# Side-chain swaps in a nanobody against an SMI1/KNR4 family protein

The target is a bacterial protein of the SMI1/KNR4 family, or possibly one domain of it.

Target sequence: MKLTDLSPLTARHRHHALSFTFGDFRADPALESLQWPDDVLEQFLFDHGDNAAFVYDYGGLDLRDITWRLETIPTADFHGIPTGASDAGCIESFADNPVHWISVRPPEIGRRWEDHGTWLRPPILIDRRLLDPSDTGLQVVEGRTRVGVLLGRLREELYVASHHEAWVGHP

The site is formed largely by helices and loops, and mixes charged, polar and hydrophobic side chains. The binder is a 117-residue nanobody, numbered sequentially rather than by an antibody scheme.

Starting nanobody: QVQLQESGGGLVQPGGSLRLSCAASGSNLIFDEMGWYRQAPGKQRELVAAITFVGITFYADSVKGRFTISRDNAKNTVYLQMNSLKPEDTAVYYCTAFVEDLHGYYWGQGTQVTVSS

Co-folded model of the target and the binder:
Amino acid sequence: MKLTDLSPLTARHRHHALSFTFGDFRADPALESLQWPDDVLEQFLFDHGDNAAFVYDYGGLDLRDITWRLETIPTADFHGIPTGASDAGCIESFADNPVHWISVRPPEIGRRWEDHGTWLRPPILIDRRLLDPSDTGLQVVEGRTRVGVLLGRLREELYVASHHEAWVGHP
Amino acid sequence: QVQLQESGGGLVQPGGSLRLSCAASGSNLIFDEMGWYRQAPGKQRELVAAITFVGITFYADSVKGRFTISRDNAKNTVYLQMNSLKPEDTAVYYCTAFVEDLHGYYWGQGTQVTVSS
Repeated sequence: MKLTDLSPLTARHRHHALSFTFGDFRADPALESLQWPDDVLEQFLFDHGDNAAFVYDYGGLDLRDITWRLETIPTADFHGIPTGASDAGCIESFADNPVHWISVRPPEIGRRWEDHGTWLRPPILIDRRLLDPSDTGLQVVEGRTRVGVLLGRLREELYVASHHEAWVGHP
Repeated sequence: QVQLQESGGGLVQPGGSLRLSCAASGSNLIFDEMGWYRQAPGKQRELVAAITFVGITFYADSVKGRFTISRDNAKNTVYLQMNSLKPEDTAVYYCTAFVEDLHGYYWGQGTQVTVSS
């Protein structure tokens, strides 16, 4: 099962955005064989499954080959972490002004960074072997703004926790 | 409230050009992917072009080389420059955006583009 095989379902979110909820999406029979955590289903498929940039980068993934774990990742491991080609430079862009990028989000995001030095919602990473068996390391699939803010806060010597939660997709 | 408002549609002869604009309104929001879809009579909406927050672009094969998408993040505005227009480009053109903080897609009301002699 590939992301592109779900196109009729992911397109429903775009074309019925005011009435088609994540609850409706999650209940669709097309997802019955896919045992992904709800948070990954939402951030990966529901939110981005019809975005052209996302489909360009991830449309060929075998979704059933991915095992998801919520992991605690050391801060140092986010330095230089790659993205999909359509997101090239995105993390660096958001790292240039972390105070601004927090300020344009709901207030609870800023409070989480001030109080705990981390994001409120875990981003989505994958093992790069899922994209190319000869690759190594992890890649940011969703959360480029969150990773950018993390790295920008480090650069500005603002509070950042030593470890951060992330969903990690493994082969 | 997220609102998207298109402008710039109209009647143009084959080979002509038009520039569409779409202004997005909503405070304290990140407008992630923005783009243009079109719908001809009796057809489903189809992707024309999309652009990421950092300016990476995507085009339908039918418009590559003729259309250019761009955005001004300071104005929350996306543009579609349409050159070398053909009769098959005749459609209602809809602006769309994904708003990450709301987990939602948004649509404009559409603007008519007619390419005819």

All structures and outcomes here are computational predictions, untested by experiment. Each mutant is compared with the parent sequence, the best design up to that point. Residues belong to the nanobody unless assigned to the target.

## CDR3 and the loops beside it

The first mutant is T96A/G104W, in CDR3. T96 hydrogen-bonds to target R14, and G104 grazes target H13. It ranks far worse and yields no reliable pose. Losing the hydroxyl or crowding the glycine site could each be responsible.

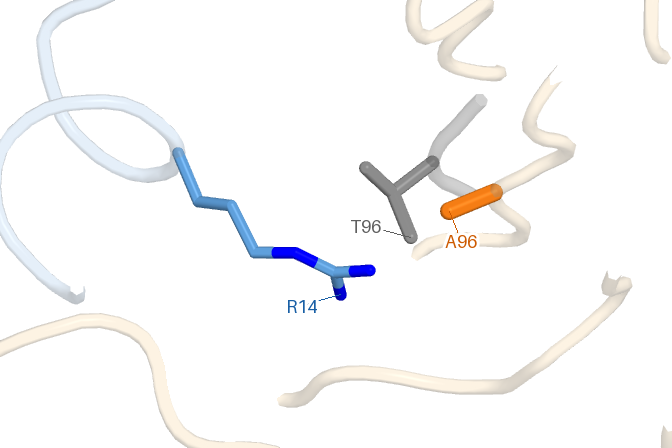
T96A beside target R14, with the old side chain gray, the new one orange and target residues blue. In every panel, a dashed line is a polar contact in that particular model; the text counts only contacts that most of the models share.

L29M/T52S alters CDR1 L29, which makes a backbone hydrogen bond with target V104, and CDR2 T52, which lies at the edge of target A53 and S86. The mutant underperforms in silico. M29 lacks that bond and S52 only brushes target S86, while N28 loses its packing and E100 a salt bridge. A shift in CDR1 may explain the decline.

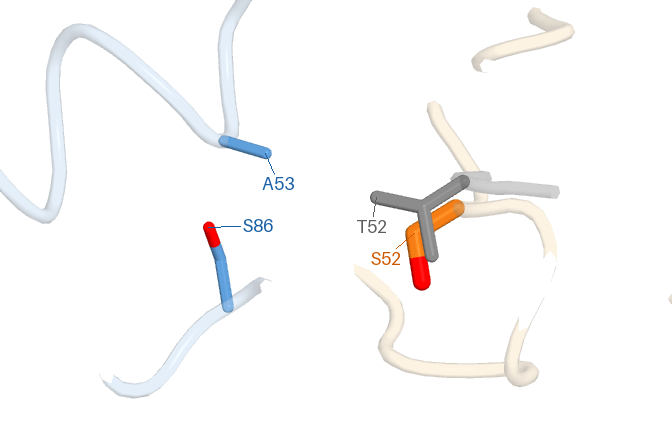
T52S with target A53 and S86.

T52D/Y105M pairs another swap at T52 with one at CDR3 Y105, which packs against target H13, R14 and N51 and hydrogen-bonds to target N51 and the D47 backbone. The result is a far poorer predicted binder, without a dependable pose. Methionine cannot reproduce those bonds, and aspartate adds charge near target D87, so either may contribute.

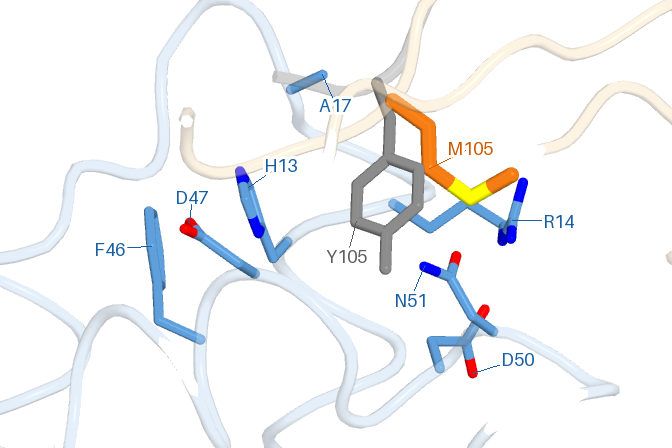
Y105M, overlaid on the parent's pose, with target H13, R14, D47 and N51.

## CDR1 and the flank of CDR2

In N28S/I56F, the original N28 rests on target V104, and I56 on target S86. This pair is predicted to improve binding and becomes the parent sequence. S28 makes only light contact, but F56 spans target Y56, A85 and S86, and T52 gains a bond to the target S86 backbone. The broader ring plausibly offsets two lost E100 salt bridges, although neither swap is isolated.

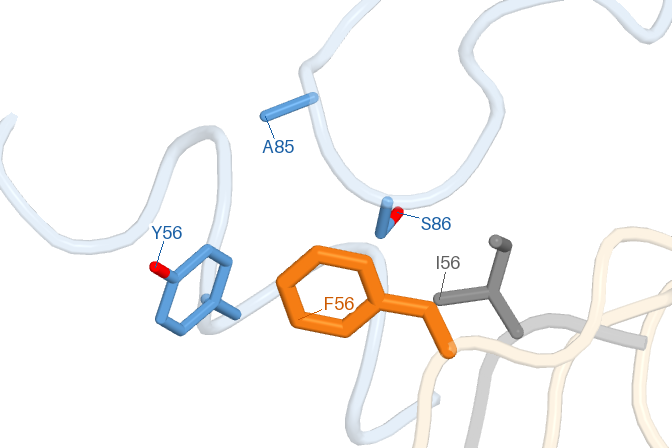
I56F with target Y56, A85 and S86.

F56Y adds a hydroxyl to the ring covering those three target residues. The ranking is essentially unchanged, and F56 stays. Tyrosine keeps the packing and hydrogen-bonds to target Y56, perhaps gaining no more than it gives up with water.

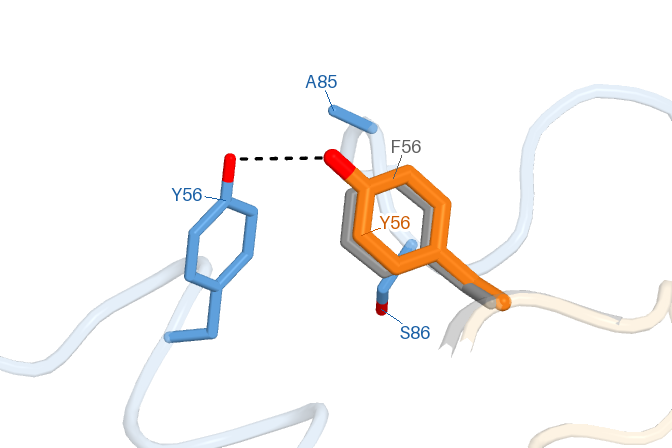
F56Y with target Y56, A85 and S86.

## The charged and polar contacts of CDR3 and CDR1

H103N replaces a CDR3 histidine that hydrogen-bonds to target D47 and R121. The mutant performs like its parent in silico and is not retained. Asparagine bonds to target H13 instead, suggesting that this position can trade polar partners.

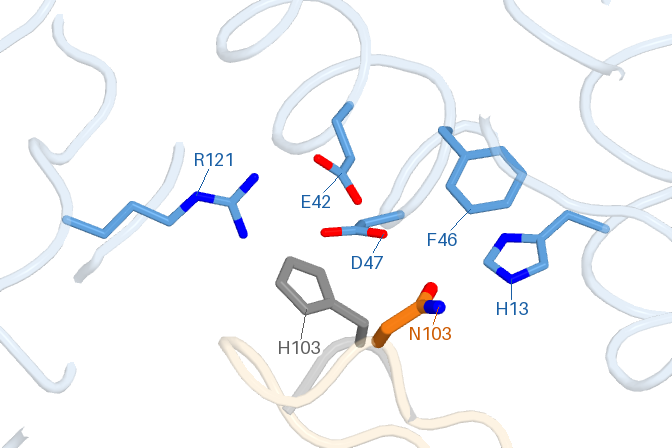
H103N with target H13, D47 and R121.

D32E lengthens the CDR1 acid that pairs with target R144. It ranks better and is carried forward. The salt bridge persists, I30 gains packing on target F94 and V104, and T52 loses its contact with target S86. The extra methylene may let CDR1 settle while still reaching the arginine.

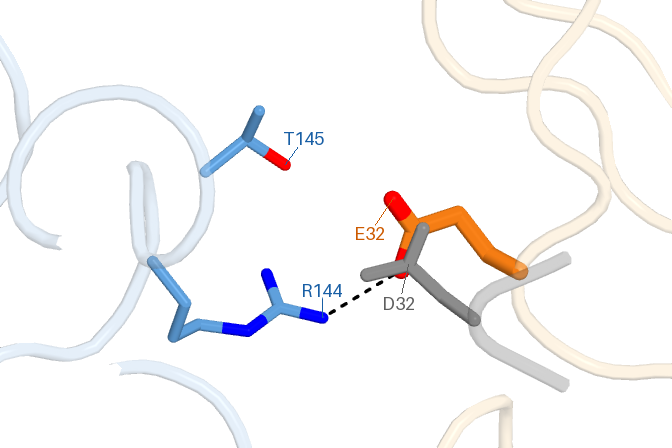
D32E with target R144 and T145.

I30E/F56I changes I30, which lies on target F94, W101 and V104, and F56, now against target Y56 and S86. Predicted binding is severely impaired. Of those partners, E30 keeps only target W101 and I56 only target S86. A carboxylate is a poor match for a hydrophobic patch, and losing the ring probably adds to the cost.

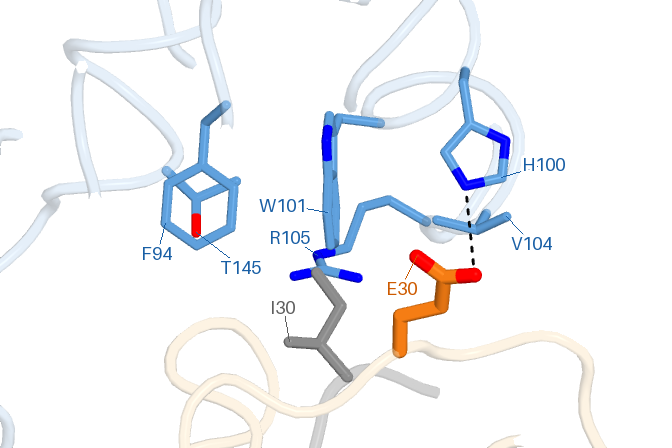
I30E with target F94, W101 and V104.

T96E/Y105H revisits the threonine bonded to target R14 and the tyrosine among target H13, R14 and N51. The mutant ranks level with the parent sequence, which stands. H105 retains target H13 and the bond to the target D47 backbone. E96 forms no salt bridge with target R14, and E33 loses its own. New backbone bonds involving R45 and T52 may compensate.

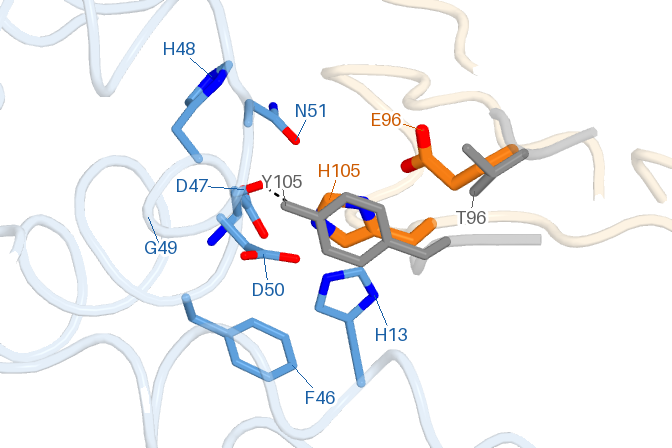
Y105H and T96E with target H13, D47, D50 and N51.

Next is H103N/G104Q, where H103 contacts target H13, E42 and D47, and G104 skims target H13. This is a poorer predicted binder, even though Q104 bonds to target H13 and the A17 backbone. H103N alone was neutral in an earlier parent, so suspicion falls on replacing glycine, whose flexibility the loop may need.

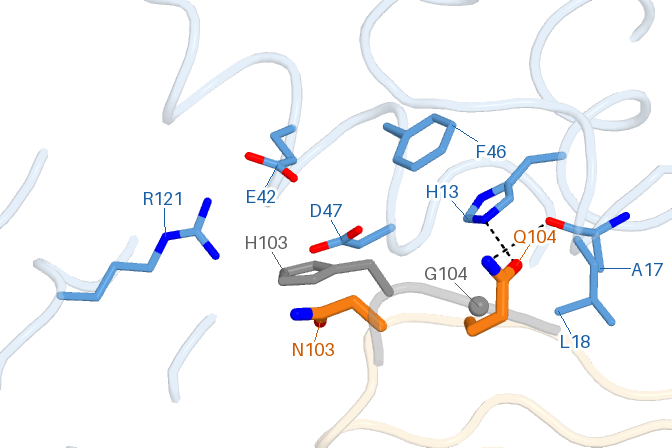
H103N and G104Q with target H13, A17, E42 and D47.

## Around target A52 and R105

E33D/F58W changes two residues that touch target A52. E33 also forms a salt bridge with target R14 and bonds to the target A52 and A53 backbone. Predicted binding hardly moves, and neither swap is kept. The shorter D33 retains only packing on target N51, while W58 stays on target A52. Small gains at T52 and F56 do not clearly explain this tolerance.

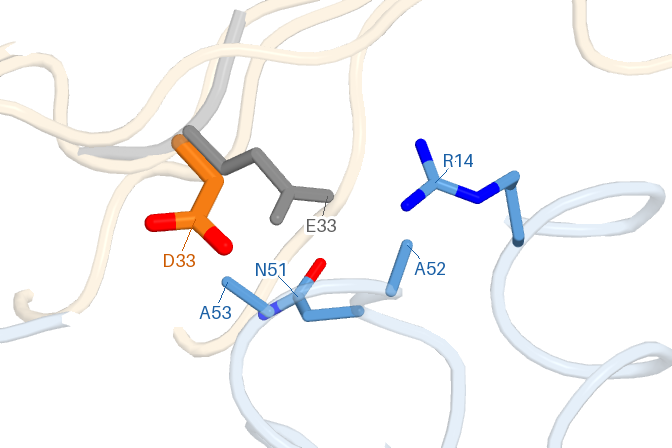
E33D with target R14, N51, A52 and A53.

F58L/D101N replaces the ring on target A52 and a CDR3 aspartate paired with target R105. The mutant outperforms the parent sequence in silico and succeeds it. L58 contacts target A52, A53 and Y56, N101 trades the salt bridge for a bond to the target V104 backbone, and E32 gains a bond to target H48. Leucine may fit the small alanines more closely, but the credit cannot be divided.

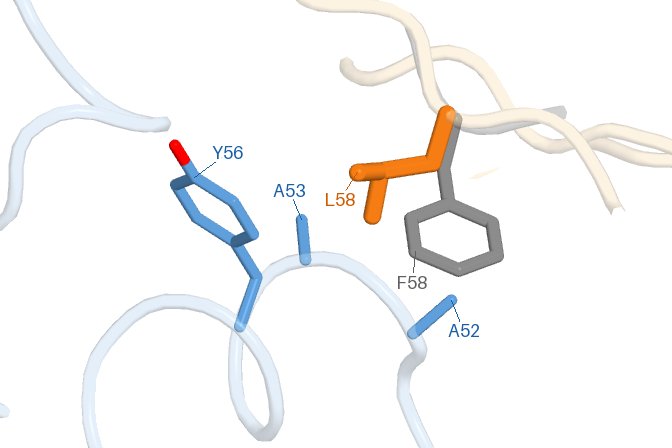
F58L with target A52, A53 and Y56.

## The aromatic contacts and their neighbors

F56S/F98R removes two rings: F56 from target Y56 and S86, and CDR3 F98 from target D47, H48 and N51. It underperforms badly in silico, and no pose is well supported. Serine probably covers too little surface, and arginine may fit poorly despite the nearby target acid.

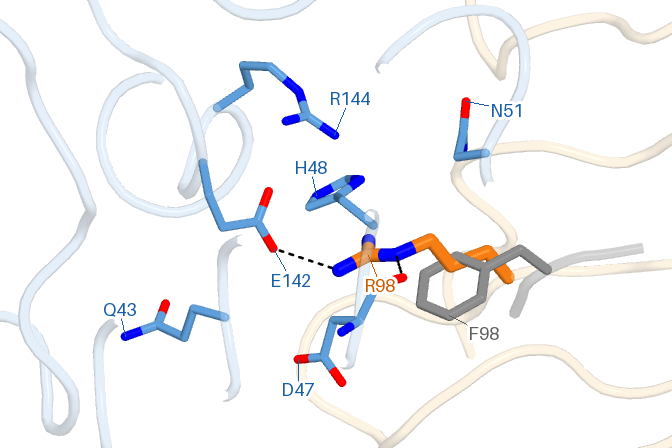
F98R with target D47, H48, N51 and R144.

F53N/F56Y alters CDR2 F53, seated on target F94 and W101, along with F56 on target Y56 and S86. The mutant ranks much worse, and its placement is uncertain. Since F56Y was tolerated earlier, the likely cause is a small polar side chain replacing the aromatic packing at position 53.

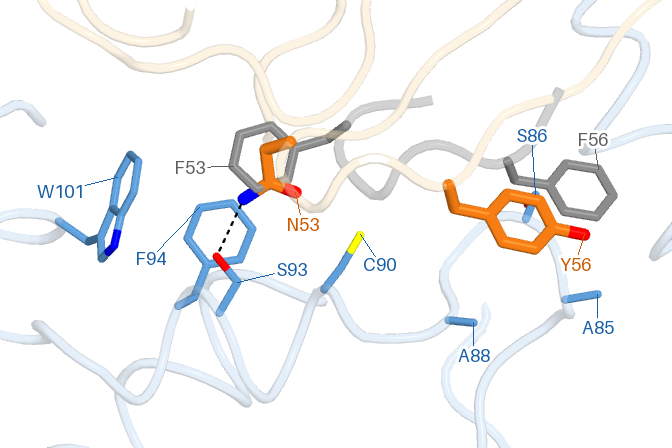
F56Y and F53N with target S86, C90, F94 and W101.

F53W/T96N enlarges the ring on target F94 and W101 and exchanges the hydroxyl bonded to target R14 for an amide. It is a comparable predicted binder, so the parent sequence remains. W53 keeps both partners and adds a bond to target S93, while N96 still bonds to target R14. Both swaps appear to preserve the original roles.

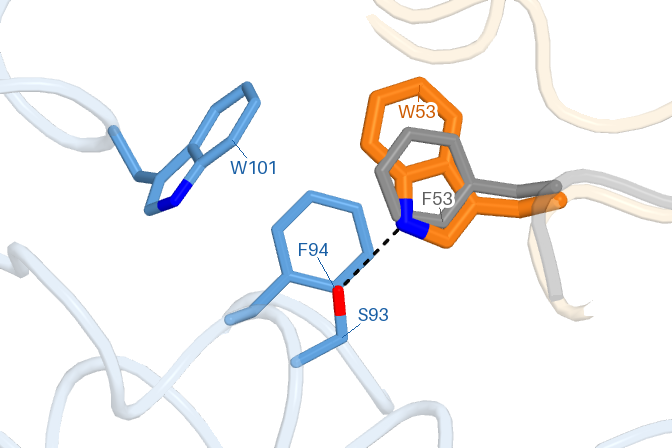
F53W with target S93, F94 and W101.

A97R/E100M changes CDR3 A97, which has marginal contact with target R14, and E100, which pairs with target R105 close to the like-charged target E142. The swaps are predicted to impair binding greatly. R97 finds no consistent partner, M100 only grazes target R105 and T145, and T96 loses its bond. Both the missing acid and the bulky cation near target R14 could matter.

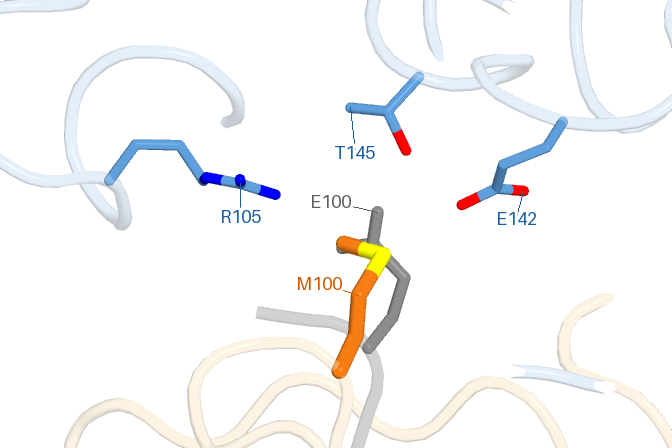
E100M with target R105, E142 and T145.

## The complete interface

The best design carries N28S/D32E/I56F/F58L/D101N. It ranks far better than the start, with a confidently predicted interface.

Final nanobody: QVQLQESGGGLVQPGGSLRLSCAASGSSLIFEEMGWYRQAPGKQRELVAAITFVGFTLYADSVKGRFTISRDNAKNTVYLQMNSLKPEDTAVYYCTAFVENLHGYYWGQGTQVTVSS

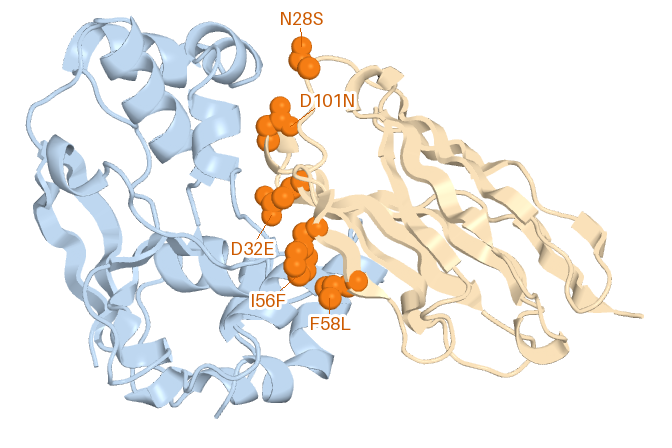
The final complex, with the target pale blue, the nanobody pale orange and side chains that differ from the start as orange spheres.

The predictions favor hydrophobic cover for target F94, W101 and V104, supplied by I30 and an aromatic residue at 53. They also favor phenylalanine or tyrosine at 56, against target Y56 and S86. Leucine suits position 58 beside the target alanines, and F98 covers target D47, H48 and N51.

Among polar contacts, the clearest preference is glutamate over aspartate at 32, facing target R144. The best design also keeps E100 against target R105 and surrounds target R14 with E33, T96 and framework Y37 and W107. Some of this network is flexible: positions 33, 96 and 103 accept other polar residues, 105 accepts histidine, and 101 needs no charge.

The predictions argue against charged or small polar residues at the hydrophobic contacts, replacing G104 with a large residue, and the pairs T52D/Y105M and A97R/E100M. Most of this evidence comes from double swaps, so individual assignments remain tentative.